# Side-chain changes in a minibinder against a Ysc84 domain protein

This site confronts a binder with mixed chemistry: largely nonpolar β-strands lie beside a glutamine-bearing helix and loops rich in positive charge. The target was a Ysc84 actin-binding domain-containing protein from unclassified Gemmatimonadota, and the binder was a helical design of 65 residues.

Target sequence: MVALLLQLLQVPSQTPPINPACERVLSAARVGRIAGVAGVHLVPRDPSKGAGGICNYALAGDTLLVIVMISRSSHTMQQFEATKVGSIGLLNQQPVSGLGDEAFTYGQYGEDLLVRKGNVLVGVTTFLRTIRRPARVQGPRLSRDQLVAVAQEVLTRS

Starting binder: MTKEEAYKKLKKIIEDGDFDIDDYKEFFNKNKKELKELMKELGVKVYDKDEDVMNVLFLLMFALA

Predicted starting complex, target first:
Amino acid sequence: MVALLLQLLQVPSQTPPINPACERVLSAARVGRIAGVAGVHLVPRDPSKGAGGICNYALAGDTLLVIVMISRSSHTMQQFEATKVGSIGLLNQQPVSGLGDEAFTYGQYGEDLLVRKGNVLVGVTTFLRTIRRPARVQGPRLSRDQLVAVAQEVLTRS
Amino acid sequence: MTKEEAYKKLKKIIEDGDFDIDDYKEFFNKNKKELKELMKELGVKVYDKDEDVMNVLFLLMFALA
Repeated sequence: MVALLLQLLQVPSQTPPINPACERVLSAARVGRIAGVAGVHLVPRDPSKGAGGICNYALAGDTLLVIVMISRSSHTMQQFEATKVGSIGLLNQQPVSGLGDEAFTYGQYGEDLLVRKGNVLVGVTTFLRTIRRPARVQGPRLSRDQLVAVAQEVLTRS
Repeated sequence: MTKEEAYKKLKKIIEDGDFDIDDYKEFFNKNKKELKELMKELGVKVYDKDEDVMNVLFLLMFALA
């Protein structure tokens, strides 16, 4: 009787879980080493509301550092090509040699990187103010070499 | 509409809405019809499975920074 009442009175914690796949393929500690900053953490997320394979690496106060999208799909080539086609009008596509099977940076300042290797697609971005709630703070931008290092770590462990 | 108008609308939906990358699935589901139409206007293939559509859209949103 008492044990049943205690179970009915329990209110579960609403802290969203961290995506385990994100930590396995690219730990927050490794992002911190690549970026040369301390205090990087992987933002917890509700899997019923967030898309799988999106990894948000932040500093204190939810300050944005880098977002990584990781996808494994038989449609990877089509997704890569669709993004390339869709980004043509967005300017600044630049190929990146020596990374995966094919890679390019895009975005007005080259802040975005897309890579494919086999059936794995990796997106990396360092500047997201225009797609975040206004209260979020933008952290330091990663350089092109740092974006490449992030993507290479993901590809190595994918 | 023109591709430039579609691009500006897509950016506006993202910037002015309740978009949060941590709640991207919820945001997509609330705006699905309009987002798919804007992708078509940009010349982007809209796949049958929503998960595939979401992946491409998310990567395009990087370029809206």

All structures and binding effects described here came from prediction rather than measurement. Each mutant was built from, and compared with, the best design so far, called the reference.

## The third helix and the preceding loop

Leu59Asn lowered computed binding. Leu59, in the binder's third helix, had packed against target Met69, Thr83, Leu114 and Leu121, with its backbone hydrogen-bonded to Tyr106. Asparagine kept only the Met69 contact. A polar amide was probably a poor substitute for leucine in this mostly hydrophobic pocket.

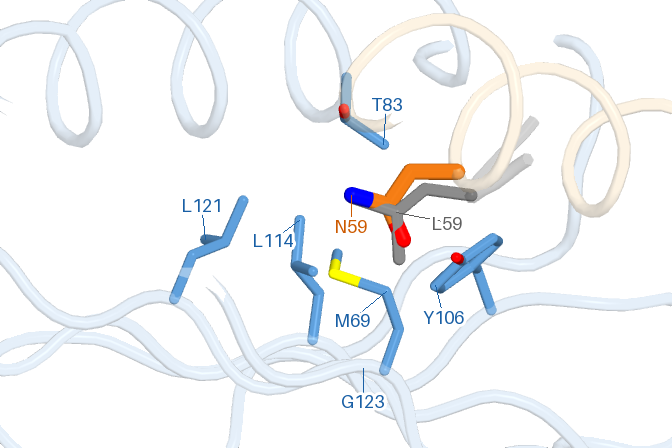
Leu59Asn near target Met69, Thr83, Tyr106, Leu114 and Leu121, with the old side chain gray, the new one orange and target residues blue. In every panel, a dashed line is a polar contact in that particular model; the description keeps to bonds found in a majority of the models.

With Asn55Ile, computed binding went up, and this mutant became the reference. One helical turn from Leu59, asparagine had touched target Met69 and hydrogen-bonded to Ser71. Isoleucine gave up that bond but packed against Ala51, Met69 and Gln79, while binder Asp22 gained a salt bridge to target Arg45. Broader packing may have outweighed the lost bond in this background.

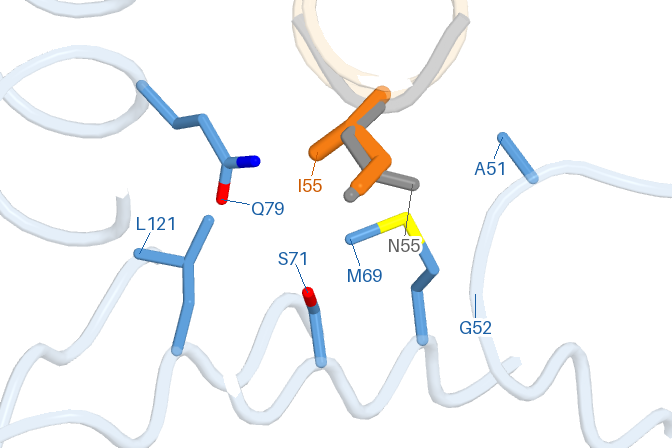
Asn55Ile near target Ala51, Met69, Ser71 and Gln79.

Val56Phe sent computed binding sharply down. Valine had rested against Gln79 and Ala82 of the target helix, whereas phenylalanine touched only Ala82. Binder Tyr7 also lost its contacts with target Leu90 and Leu91, suggesting that the ring was too bulky and disturbed packing along that helix.

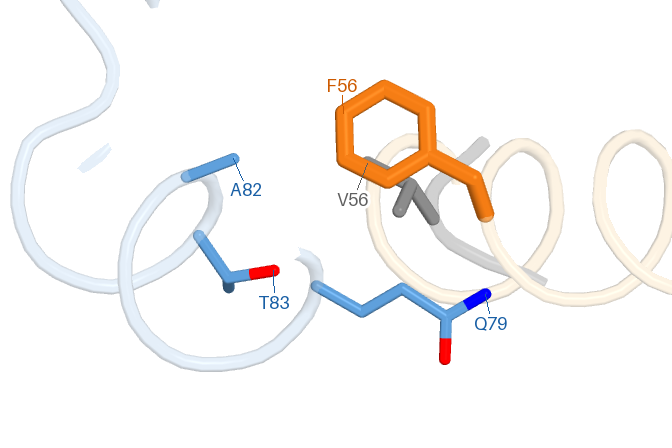
Val56Phe beside target Gln79, Ala82 and Thr83.

Computed binding also fell with Tyr47Val/Asp52Leu. Binder Tyr47, in the loop, had packed on target Gln78 and hydrogen-bonded to its backbone, while Asp52 had hydrogen-bonded to His75 and Gln79. The binder shifted, leaving Val47 against His75 and Leu52 without a lasting partner. Losing the polar bonds may have mattered, but the two changes were not separated.

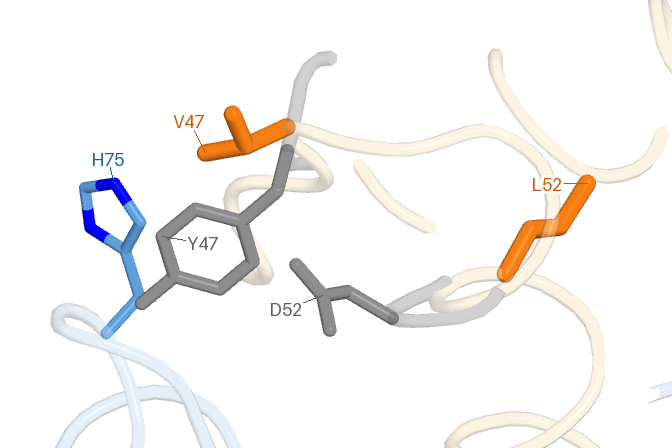
Tyr47Val/Asp52Leu near target His75, with the old binder laid onto the new pose.

## Facing the target's loops and strands

Asp22Tyr/Met54Trp brought a large drop in computed binding. In the reference, Asp22 of the binder's second helix paired with target Arg45, and Met54 of the third touched Ala51. The mutant could not be placed reliably, so its contacts were unknown. The lost charge, the added aromatic bulk or both could have been responsible.

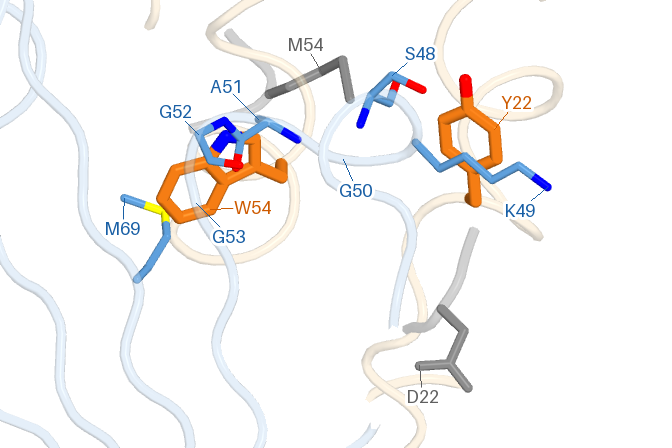
Asp22Tyr/Met54Trp laid onto the earlier design's pose, near target residues Ser48 to Gly53 and Met69.

For Lys25Met/Phe62Glu, computed binding went down. Binder Met25 preserved lysine's packing and backbone hydrogen bond with target Lys49. Phe62, near the end of the third helix, had covered target Tyr106, Asp112, Gly123, Val124 and Thr125, but glutamate reached only Thr125 and Leu128. Replacing a flat ring with a negative charge near Asp112 was a plausible cause, though neither change was tested alone.

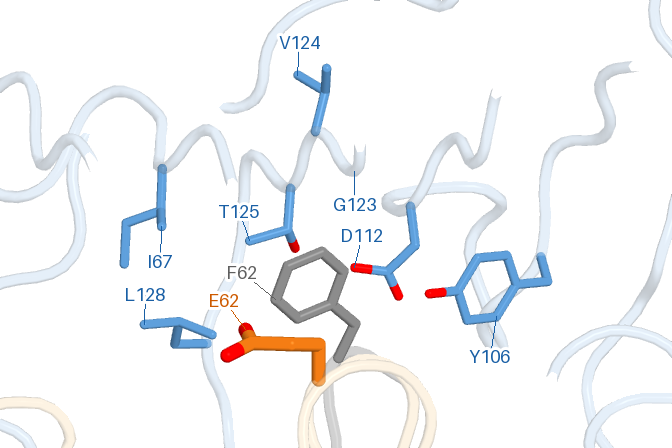
Phe62Glu among target Tyr106, Asp112, Gly123, Val124, Thr125 and Leu128.

Asp20Glu/Tyr47Leu raised computed binding, and both changes were carried forward. Asp20, in the loop before the binder's second helix, had lacked a stable partner. The longer glutamate packed against target Arg133 and hydrogen-bonded to its backbone. Leu47 only grazed target Gln78, giving up tyrosine's hydrogen bond. Elsewhere, binder Ile14 and Ile21 gained contacts with target Thr130 and Ile131. This comparison alone could not apportion the gain.

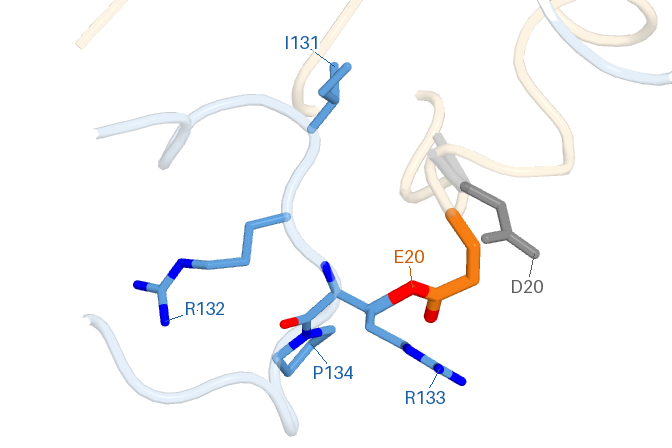
Asp20Glu beside target Ile131, Arg132, Arg133 and Pro134.

## Around the rim

Tyr7Lys left computed binding about level, and the reference was retained. In the binder's first helix, tyrosine had packed on target Leu90 and hydrogen-bonded to the Gly86 backbone. Lysine merely brushed Gly89, which suggested that the tyrosine contacts contributed little overall.

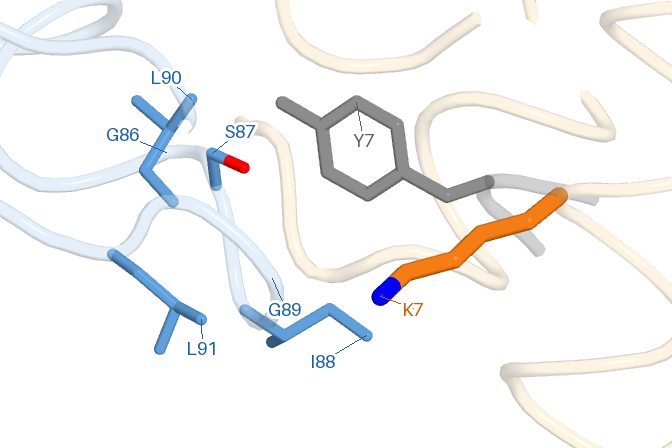
Tyr7Lys near target Gly86, Gly89 and Leu90.

The reversion Leu47Tyr took computed binding down. Tyrosine packed against target Gln78 more fully than leucine had, so the contacts did not explain the loss. The result did show that leucine was preferred at this binder position when Glu20 was present.

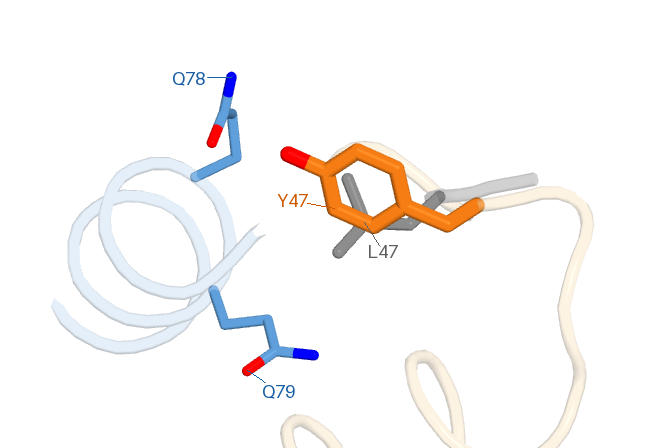
Leu47Tyr beside target Gln78 and Gln79.

Ala63Leu likewise reduced computed binding. Alanine, at the end of the binder's third helix, had touched target Leu91 and Tyr106. Leucine kept both and added Ser87, but binder Glu20 lost its packing on Arg133. The larger side chain may have crowded this end of the interface.

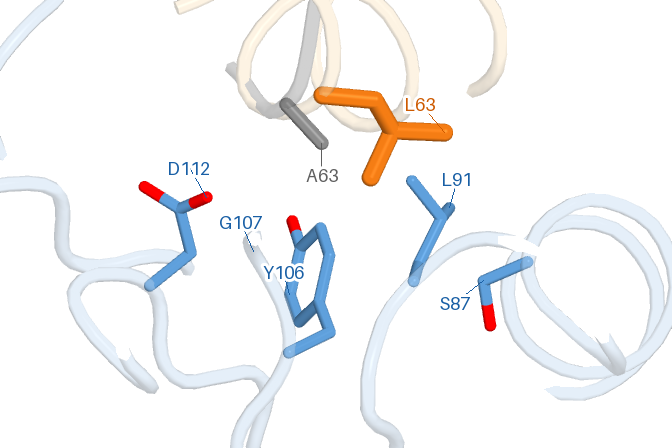
Ala63Leu among target Ser87, Leu91 and Tyr106.

Computed binding hardly moved with Lys25Gln, which was not adopted. Binder Lys25 had packed on target Lys49 and shared a backbone hydrogen bond with it, whereas glutamine made only a glancing contact with Gly50. Neither the charge nor those contacts appeared essential.

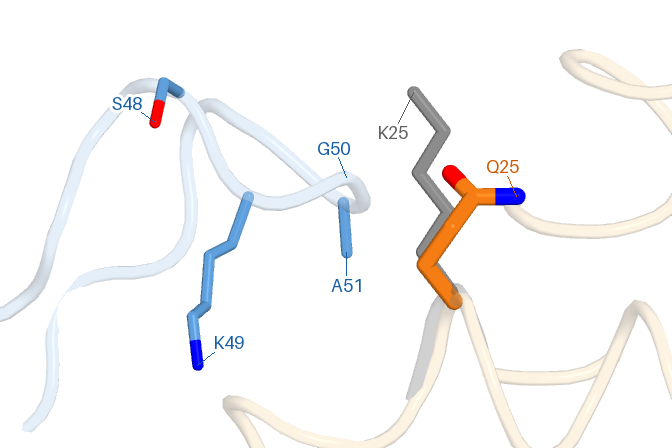
Lys25Gln beside target Lys49 and Gly50.

## The central pocket and the Arg133 loop

Ile55Asn, restoring the original residue, moved computed binding up and gave a new reference. Asparagine retained isoleucine's packing on target Met69 and Gln79 and added a hydrogen bond to Gln79, rather than to Ser71 as at the start. Isoleucine had been favored before Glu20 and Leu47 arrived, so the preference apparently depended on the rest of the binder.

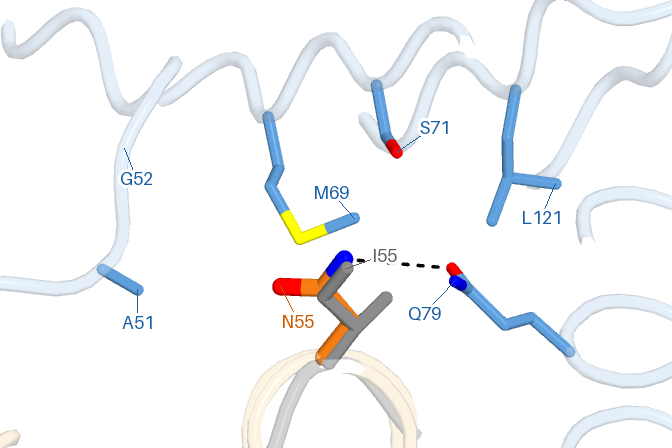
Ile55Asn near target Met69, Ser71 and Gln79.

Leu59Asn, repeated in this background, again lowered computed binding. The backbone hydrogen bond to target Tyr106 survived, but packing on Met69, Thr83 and Leu114 disappeared. Binder Phe62 also lost contact with Tyr106 and Asp112, consistent with a polar residue loosening the surrounding core.

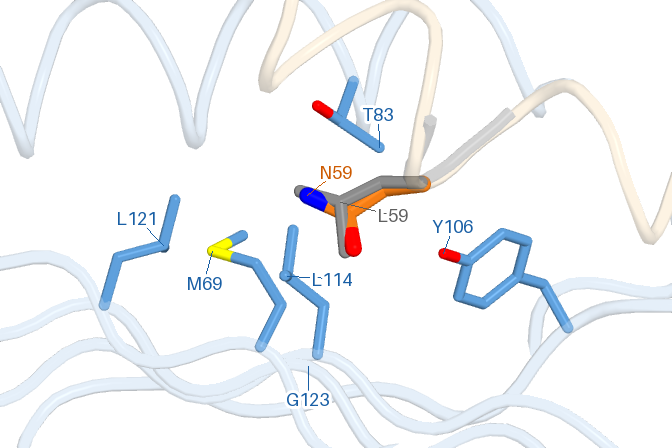
Leu59Asn near target Met69, Thr83, Tyr106 and Leu114.

With Leu59Ala, computed binding dropped steeply. Alanine also kept the backbone bond to target Tyr106 while losing leucine's packing, and the binder moved on the target. A methyl group was probably too small to fill the pocket and hold the helix in place.

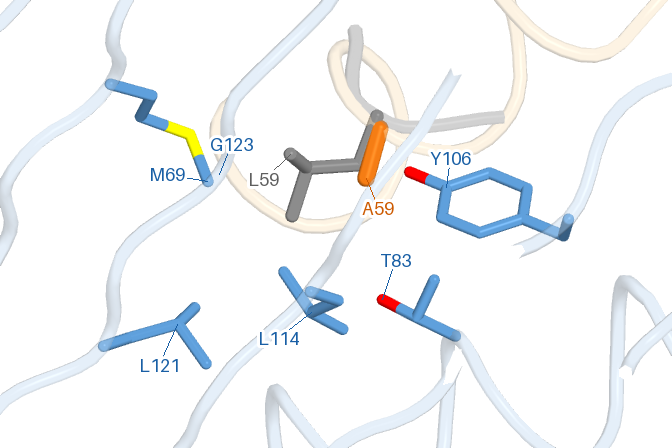
Leu59Ala near target Met69, Thr83, Tyr106 and Leu114.

Glu20Asp caused computed binding to go down. Binder Glu20 had packed against target Arg133 and Pro134, with a backbone-to-backbone hydrogen bond to Arg133. Aspartate kept only the Arg133 packing. Since both residues are acidic, glutamate's advantage probably came from its extra reach or from the loop conformation it allowed.

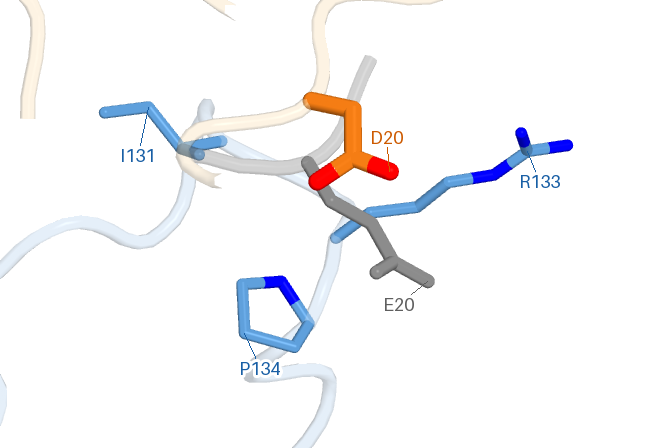
Glu20Asp beside target Arg133 and Pro134.

Leu59Met also brought computed binding down. Methionine preserved leucine's contacts with target Met69, Thr83, Leu114 and Tyr106 and additionally reached Leu121, so lost contacts were not the explanation. Leucine's branched, less flexible side chain may simply have fitted better.

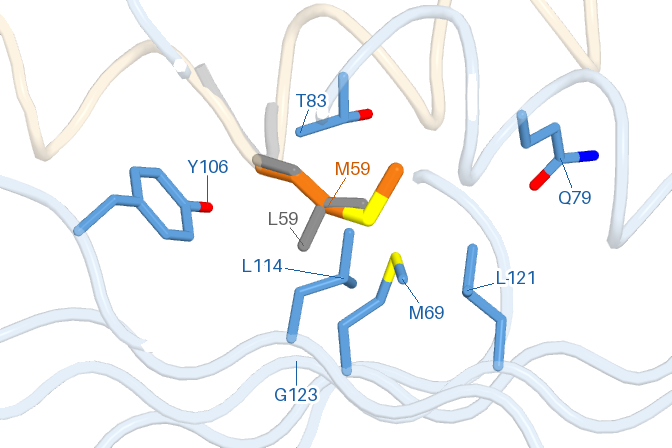
Leu59Met among target Met69, Thr83, Tyr106, Leu114 and Leu121.

## The resulting interface

The best design was the reference established by Ile55Asn. It differed from the start only by Asp20Glu/Tyr47Leu, yet its computed binding was far higher and its interface was predicted with confidence.

Final binder: MTKEEAYKKLKKIIEDGDFEIDDYKEFFNKNKKELKELMKELGVKVLDKDEDVMNVLFLLMFALA

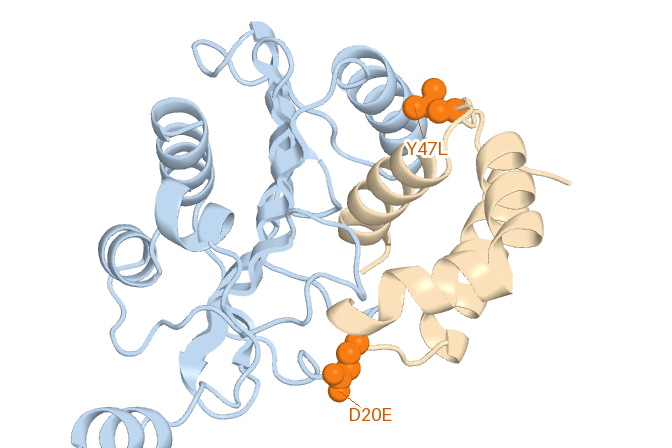
The final complex, with the target pale blue, the binder pale orange and the side chains changed from the start shown as orange spheres.

The predictions favored a hydrophobic third helix fitted closely to the target's strands and helix. Binder position 59 called for leucine against target Met69, Thr83 and Leu114, with polar, smaller and unbranched replacements all disfavored. Val56 and Ala63 were better left small. Binder Phe58 and Leu60 also contributed packing but were never varied.

Around this core, the predictions preferred glutamate at binder position 20 beside target Arg133, leucine at 47 near Gln78 and, in the final background, asparagine at 55 bonding to Gln79. Evidence from paired changes more tentatively supported keeping Phe62 aromatic, Asp22 acidic opposite Arg45, and Asp52 polar beside His75 and Gln79. Positions 7 and 25 tolerated lysine and glutamine, respectively. The main things to avoid were underfilling the central pocket, placing a polar group in it, and adding bulk at positions 56 and 63.